# Shaping an antibody interface on a lipoyl-binding domain protein

The target, a lipoyl-binding domain-containing protein from Bacillaceae: MFEEMITSPYQGIVHEVLISEETRIYEWEPLFLIKDEAGELFPVKMGVSGEIQSLEVEKGDTVIPGMVLAFVKEELVISACD

The starting antibody Fv: VH: QVQLVESGPEMRKPGESLKISCKTSGYDFTDYFIAWVRQLPGKGLQWMGIIFPRFSNARYHPSVQGHVTMSTDSSLTTAYLQWSSLKASDTGIYYCARNDGGFLFSIRTDSWGQGTLVTVSS VL: DIQLTQSPDSLAVSLGERATINCKSSQSLSFGSLSGLIYAWYQHKSGQPPKLLFFWQSSLNSGVSDRFSGSGSGTDFTLTIDNLQAEDVALYYCQHLRPRPYNFGQGTKLEIK

Structure prediction before any mutation:
């Protein structure tokens, strides 16, 4: 049984946290918005569905590539995937 | 080589201000966090906070929030720790350290300054 | 805030023997199989800056003797030093790496018996 890490691909400031602990996420939904040095906003997305187990950052925090933003318990996909 | 060289020992009285420095070299100053860690007399290490030079974005341990200020000057590749009003309880050794951001976890300290002794007494 | 409590506060161990230092967190530091990724151990000798020994159960820091190892999960973590040498006399600290603030344990003084 494995949990997945949600990591930042960007260097910047957490502009917005779009998820909450113990809530469900779906594949490719925006999870965080990261504002880079130039002021441009980038969404962090992942190709997993599951439940957020913990948030490791908050709005205003600096992040760099590879930094863990959250942990998610990956959900098994069964025939009802739409 | 990565180097962090801190400013020399300081002696002050309670209520005085102080700014100590941590001059870095051997790496891209704006791409790594700088942490401050202190050791108070007869006590262990205390993580004081962290700053990211590129954004001057600092986060403090609650026990020092509002009492100290962290800052950087990227043109001098230097980090600073500053008090506007020292207390006798601030006496201790202050280390700056580079956090490389880590492979999987962001706050791993990998290079340290030599420490600055700060003595605050009447 | 997560607090770390180390035990013992000090210990004396004969040269060549094994030293064991425990660290207990006030909250679980585990997340499934990743429990070892969220803590680190440091060695602090008088007159020197602290030295990172390793984080998690892996020695990713070059220059650290393989006599040092770590284990644990949940709230209980252990540093083990095999074949104790005189140069191992130091203060040892655990530190958790999430969430902020990144508190250290109170430290453990290791001496030669």
């Amino acid at each position: 049984m494995f949990e997945e890490m949600i990591t930042s691909p960007y260097q910047g400031i957490v502009h917005e946290v779009l998820i909450s602990e113990e809530t469900r996420i779906y594949e490719w939904e925006p999870l965080f918005l990261i504002k880079d040095e130039a002021g441009e906003l980038f969404p962090v997305k992942m190709g997993v569905s599951g439940e957020i187990q913990s948030l490791e950052v908050e709005k205003g925090d600096t992040v760099i590539p590879g930094m863990v933003l959250a942990f998610v318990k990956e959900e098994l996909v069964i025939s009802a995937c739409d | 080589q990565v180097q962090l060289v801190e400013s020399g020992p300081e002696m002050r009285k309670p209520g005085e201000s102080l700014k100590i420095s941590c001059k870095t070299s051997g790496y891209d100053f704006t791409d790594y966090f700088i942490a401050w860690v202190r050791q108070l007399p007869g006590k262990g290490l205390q993580w004081m906070g962290i700053i990211f030079p590129r954004f001057s974005n600092a986060r403090y341990h609650p026990s020092v929030q509002g009492h100290v200020t962290m800052s950087t000057d990227s043109s001098l590749t230097t980090a600073y720790l500053q008090w506007s009003s020292l207390k006798a309880s601030d006496t201790g050794i202050y280390y700056c350290a580079r956090n490389d951001g880590g492979f999987l976890f962001s706050i791993r300290t990998d290079s340290w300054g030599q420490g600055t002794l700060v003595t605050v007494s009447s | 805030d997560i607090q770390l409590t180390q035990s013992p506060d000090s210990l004396a161990v004969s040269l060549g023997e094994r030293a064991t230092i425990n660290c207990k967190s006030s909250q679980s530091l585990s997340f499934g199989s990743l429990s070892g990724l969220i803590y680190a151990w440091y060695q602090h000798k008088s007159g020197q800056p602290p030295k990172l020994l390793f984080f998690w159960q892996s020695s990713l820091n070059s220059g650290v003797s393989d006599r040092f190892s770590g284990s644990g999960s949940g709230t209980d973590f252990t540093l083990t030093i095999d074949n104790l040498q005189a140069e191992d006399v130091a203060l040892y600290y655990c530190q958790h790496l999430r969430p902020r603030p990144y508190n250290f344990g109170q430290g453990t003084k290791l001496e030669i018996k």

The site spans strands and loops of the target. At the start, heavy-chain CDR-H2 lies against target Q11, G12, I13, E37 and the stretch from G60 to I64, while CDR-H3 reaches target M5 and M67. Light-chain CDR-L1 covers the area around target F71, and CDR-L3 meets the acidic target residues E56, E58 and D61. Numbering is sequential along each chain and follows no antibody scheme.

Every structure and every effect on binding here is computed from a predicted interface, and none is measured. Each round mutates the running best and is compared with it.

## 1. Heavy-chain R54S + light-chain F31H

This pair underperforms the starting design in silico. Heavy-chain R54 makes a salt bridge with target E37 and a hydrogen bond to target Q11, while light-chain F31 packs against target E3, Q53, F71 and V72. Serine lacks arginine's charge and reach, and histidine is more polar than phenylalanine. The variant has no reliable pose, and either mutation could be responsible.

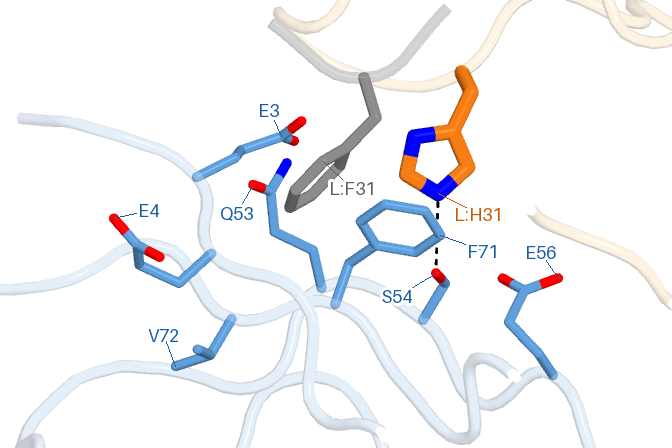
Light-chain F31H near target E3, Q53, F71 and V72, with the old side chain gray, the new one orange and target residues blue. The close-ups each come from a single predicted structure, whose polar contacts are dashed; the text follows the consensus of the predictions, so the two can differ.

## 2. Heavy-chain F55L

Computed binding goes down. In CDR-H2, heavy-chain F55 spreads its ring over target Q11, G12, I13, E37 and T62. The leucine variant cannot be placed with confidence, but this lone mutation suggests that hydrophobicity is not enough here. A broad, flat ring probably suits the backbone left exposed at target G12.

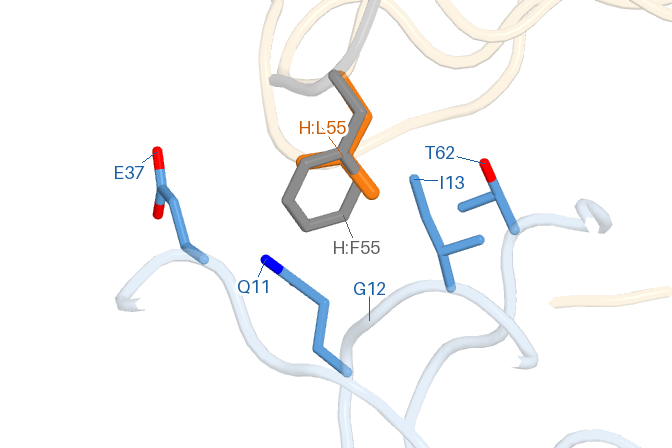
Heavy-chain F55L beside target Q11, G12, I13, E37 and T62.

## 3. Heavy-chain F52Y + N57K

The calculation strongly disfavors this pair. Heavy-chain F52 rests on target Q11, T62 and I64. Heavy-chain N57 touches target I13 and hydrogen-bonds to target T62 and the backbone of G60. Tyrosine adds a hydroxyl, while lysine replaces a short amide with a long, charged chain that may not reproduce those bonds. No dependable pose emerges, and this round cannot separate the two effects.

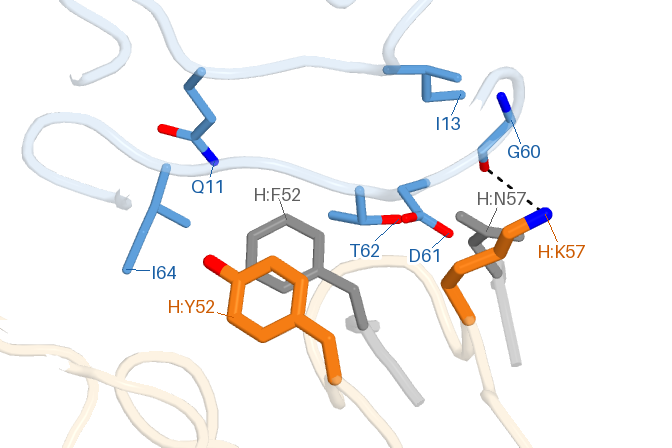
Heavy-chain N57K and F52Y with target Q11, I13, G60, T62 and I64.

## 4. Heavy-chain F52I + light-chain L34V

The variant underperforms in silico by a wide margin. Heavy-chain F52 gives up the ring that covers target Q11, T62 and I64, and light-chain L34, which packs on target M5 and F71, is shortened. Both replacements are smaller and branch close to the backbone, so poorer packing is plausible, although the new pose is too uncertain to show it.

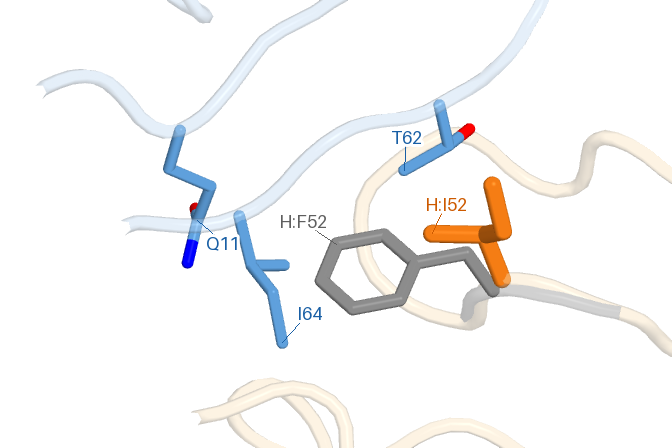
Heavy-chain F52I against target Q11, T62 and I64.

## 5. Heavy-chain F52Y + F105P

Computed binding goes up, and this variant becomes the running best. Heavy-chain Y52 keeps the packing on target T62 and I64 and adds a hydrogen bond to target Q11. In CDR-H3, heavy-chain F105 has no steady contact, whereas proline packs on target M67 and may stiffen the loop. Heavy-chain F103 also gains a backbone-to-backbone hydrogen bond with target V68, and light-chain R98 gains a hydrogen bond to target S54.

Neither mutation can claim the gain alone. Since tyrosine fits here, however, heavy-chain N57K is the likelier cause of the drop in round 3.

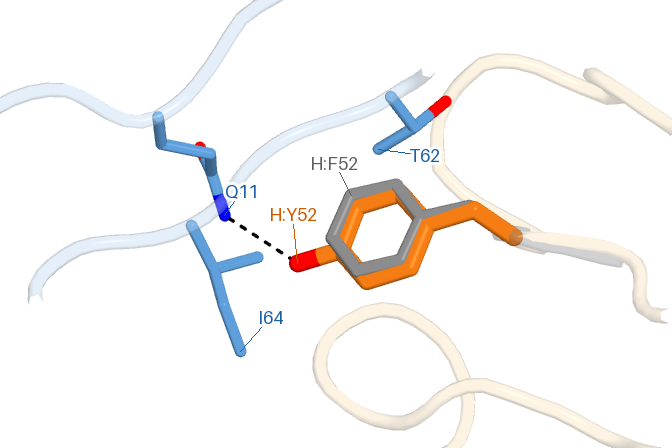
Heavy-chain F52Y next to target Q11, T62 and I64.

## 6. Heavy-chain F55I + G101M + light-chain F31Y

Computed binding falls sharply, and the pose becomes unreliable. Heavy-chain position 55 again loses its ring over target G12 and its neighbors. Methionine adds bulk where heavy-chain G101 only grazes target I64, and light-chain F31, now against target S54 and F71, acquires a hydroxyl. Round 2 makes the lost ring a suspect, but the other mutations may contribute.

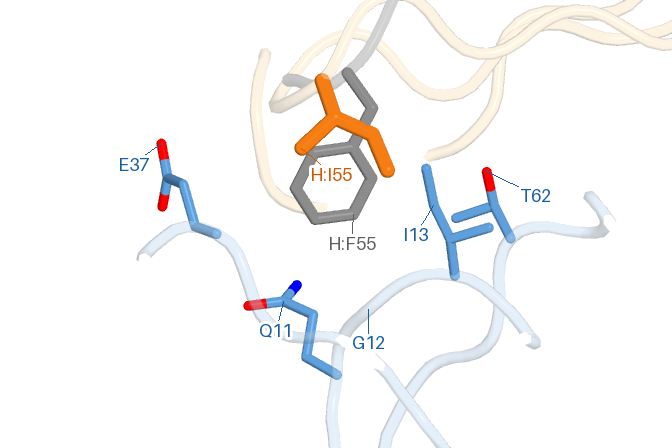
Heavy-chain F55I among target Q11, G12, I13, E37 and T62.

## 7. Heavy-chain R59N + light-chain I38E + R100K

These mutations are disfavored by the calculation. Heavy-chain R59 forms a salt bridge with target D61 and a hydrogen bond to the target G60 backbone, while asparagine merely brushes D61. Light-chain R100 pairs with both target E58 and D61, but lysine keeps only D61. Light-chain position 38 has no steady contact either way. The lost salt bridges suggest that this acidic patch suits arginine, whose broad charged tip can engage several partners.

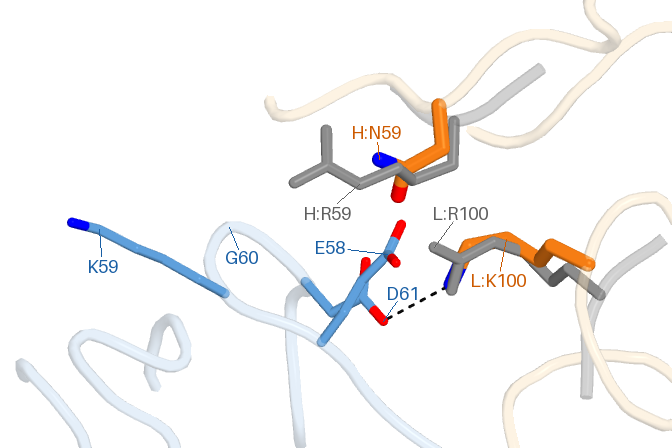
Heavy-chain R59N and light-chain R100K facing target E58, G60 and D61.

## 8. Heavy-chain F103L

Computed binding stays about level, so the running best stands. Leucine keeps the backbone hydrogen bond to target V68 but loses the ring's packing on target M5 and V68. Heavy-chain P105 also slips off target M67. These packing contacts apparently contribute little.

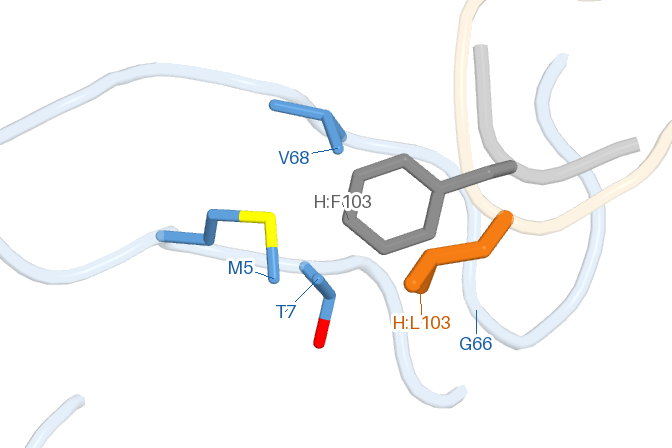
Heavy-chain F103L near target M5, G66 and V68.

## 9. Heavy-chain Y52F + F55L + F103Y

This combination underperforms the running best in silico. Heavy-chain F52 still packs but cannot hydrogen-bond to target Q11. Heavy-chain L55 reaches target G12 and E37 while losing Q11, I13 and T62, which supports the reading of round 2. Heavy-chain Y103 retains target M5 and the backbone bond to V68. Elsewhere, the salt bridge from heavy-chain R54 to target E37 and the hydrogen bond from light-chain R98 to target S54 disappear. The weakened CDR-H2 contacts are the likeliest explanation.

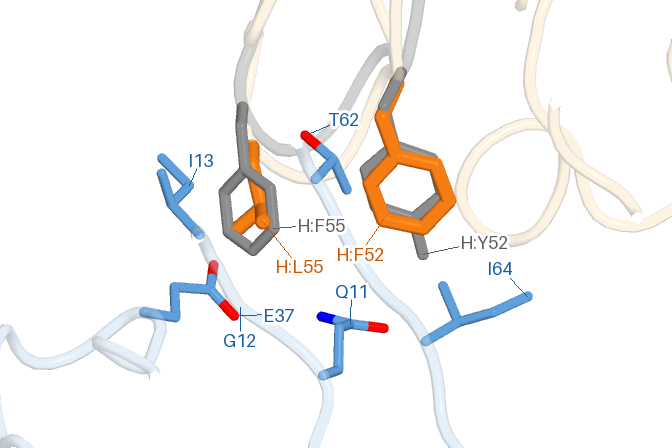
Heavy-chain F55L and Y52F with target Q11, G12, I13, E37, T62 and I64.

## 10. Heavy-chain F103P + light-chain F31M

The calculation shows no clear preference, and neither mutation is kept. Proline gives up the packing and backbone bond of heavy-chain F103, only skimming target G66, M67 and V68, and heavy-chain P105 loses target M67. Light-chain M31 stays on target F71 and trades target S54 for Q53. A flexible nonpolar side chain seems able to stand in for the ring there.

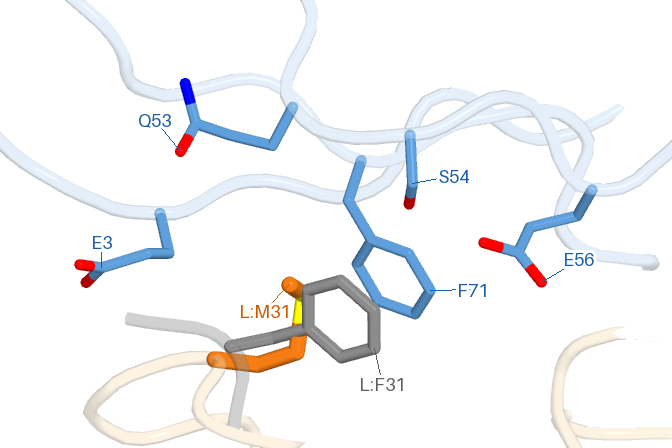
Light-chain F31M beside target Q53, S54 and F71.

## 11. Heavy-chain F103L + light-chain G32S + P101I

The trio outperforms the running best in silico and is carried forward. Light-chain G32 hardly meets target E3, whereas serine makes a backbone hydrogen bond with it. Light-chain position 101 has no steady contact before or after, but neighboring R100 gains packing on target V57 and E58, perhaps because removing proline lets CDR-L3 adjust.

Heavy-chain L103 packs on target M5 and V68 without the backbone bond. Heavy-chain N57 loses target I13, and heavy-chain R59 loses its hydrogen bond to target G60. Because F103L alone is neutral in round 8, the gain probably involves one or both light-chain mutations.

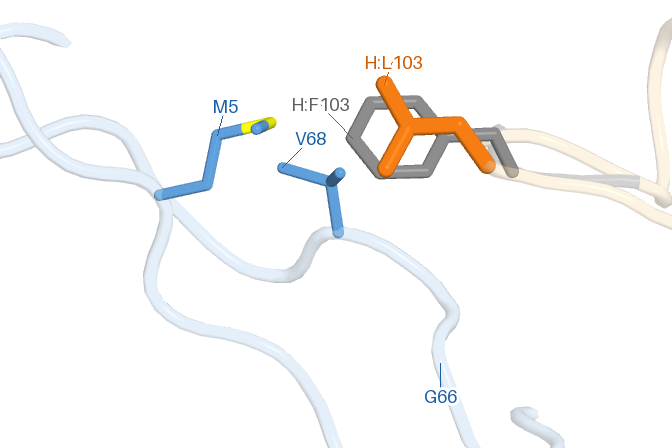
Heavy-chain F103L alongside target M5, G66 and V68.

## 12. Heavy-chain L103N + light-chain S35R + S59K

In silico, this variant performs about as well as the running best, which stays in place. Heavy-chain N103 exchanges leucine's packing on target M5 and V68 for glancing contact with M67 and V68. Light-chain R100 picks up packing on target E56. Neither light-chain position 35 nor 59 touches the target steadily, before or after, so positive charge without a partner appears to add little.

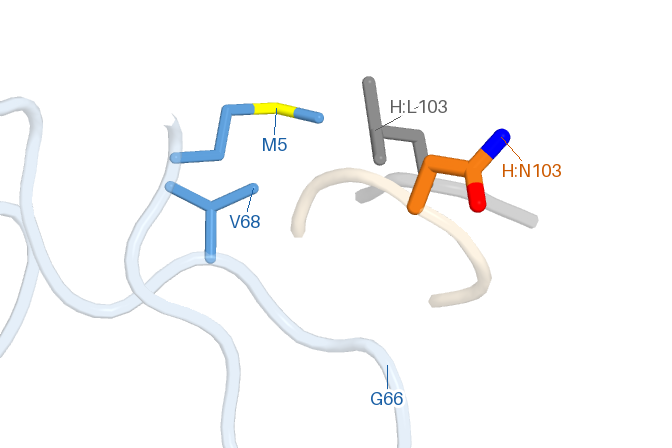
Heavy-chain L103N near target M5, G66 and V68.

## 13. Heavy-chain R54E + N57E + S106G

These mutations are heavily disfavored by the calculation, and no trustworthy pose remains. Heavy-chain R54E reverses the charge that pairs with target E37. Heavy-chain N57E replaces the amide bonded to target G60 and T62 with an acid close to target D61. Heavy-chain S106 has only faint contact with target M67 to lose. Repulsion from the acidic surface is a reasonable inference.

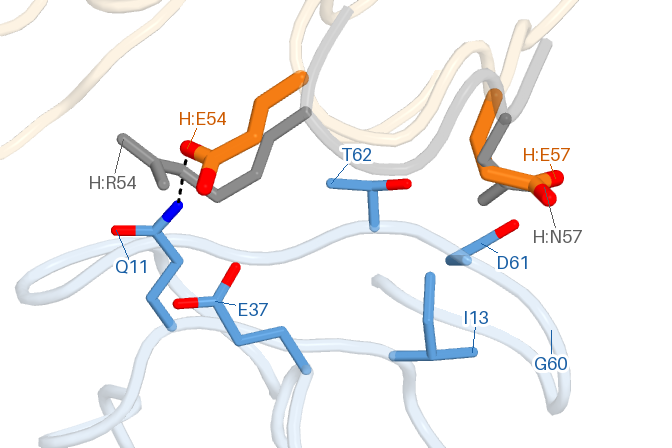
Heavy-chain N57E and R54E with target E37, G60, D61 and T62.

## 14. Light-chain P99R

The calculation favors this mutation, giving a new running best. In CDR-L3, light-chain P99 simply packs on target E56. Arginine forms a salt bridge with target E21, packs on target S54 and makes a backbone hydrogen bond with target E56. Heavy-chain N57 regains target I13 and light-chain R100 packs on target E56, while light-chain F31 leaves target S54. Unlike the charges added in round 12, this one finds an acidic partner, which probably explains much of the gain.

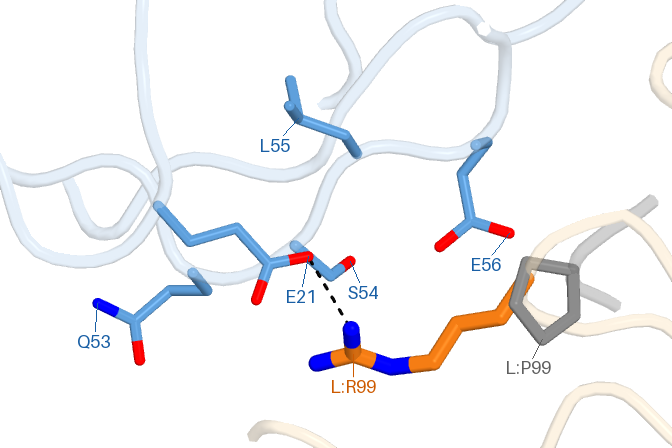
Light-chain P99R with target E21, S54 and E56.

## 15. Heavy-chain L103N

Computed binding is essentially unchanged, and leucine stays. In the running best, heavy-chain L103 only grazes target G66, M67 and V68, and asparagine does the same. Such indifference to polarity suggests a position at the rim of the interface.

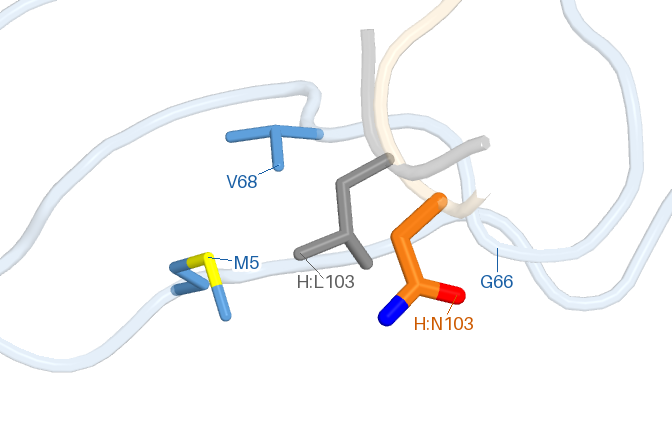
Heavy-chain L103N beside target G66 and V68.

## 16. Light-chain R99L + R100W

Computed binding goes down steeply, leaving no pose that can be trusted. Light-chain R99 pairs with target E21, while light-chain R100 lies along target E56, V57 and E58 and pairs with E58 and D61. Leucine and tryptophan offer nonpolar bulk but no charge, so they would likely leave these acids without their partners.

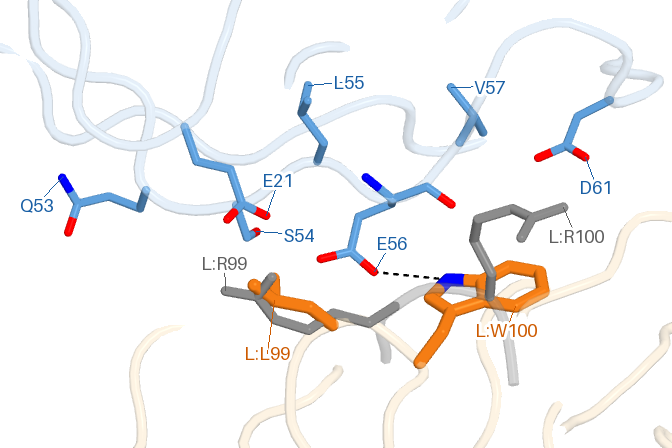
Light-chain R99L and R100W facing target E21, E56, V57 and D61.

## What this target asks of a binder

The best design overall comes from round 14: VH: QVQLVESGPEMRKPGESLKISCKTSGYDFTDYFIAWVRQLPGKGLQWMGIIYPRFSNARYHPSVQGHVTMSTDSSLTTAYLQWSSLKASDTGIYYCARNDGGLLPSIRTDSWGQGTLVTVSS VL: DIQLTQSPDSLAVSLGERATINCKSSQSLSFSSLSGLIYAWYQHKSGQPPKLLFFWQSSLNSGVSDRFSGSGSGTDFTLTIDNLQAEDVALYYCQHLRRRIYNFGQGTKLEIK

It carries heavy-chain F52Y + F103L + F105P and light-chain G32S + P99R + P101I. It far outperforms the start in silico, and its interface is predicted with confidence.

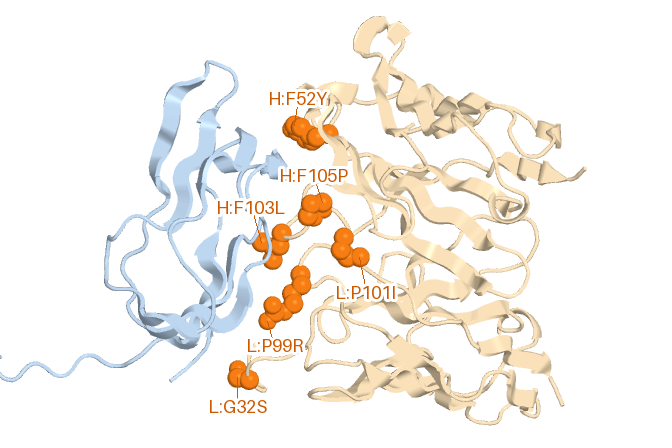
The whole final complex, with the target pale blue, the binder pale orange and the side chains that differ from the start as orange spheres.

The predictions favor aromatic rings over the target patch formed by Q11, G12, I13, T62 and I64. Heavy-chain F55 has the most direct support. Heavy-chain Y52 adds a hydrogen bond to its packing, and heavy-chain F33, never mutated, also covers the patch. Beside them, the short amide of heavy-chain N57 suits target G60 and T62.

They also favor arginines that reach the target's acids: heavy-chain R54 to target E37, heavy-chain R59 to target D61, light-chain R99 to target E21, and light-chain R100 to target E58 and D61. Light-chain R98, also unmutated, pairs with target E56. Of these, only R99 is tested on its own.

Toward the edges, the modelled interface has a nonpolar light-chain residue 31 on target F71, a backbone bond from light-chain S32 to target E3, and heavy-chain P105 on target M67. Heavy-chain position 103 accepts varied side chains, and extra positive charge without a partner shows no predicted benefit. The calculations argue against replacing the CDR-H2 rings with smaller aliphatic groups, putting a charge at heavy-chain position 57, and neutralizing or reversing the arginines that face the target's acids.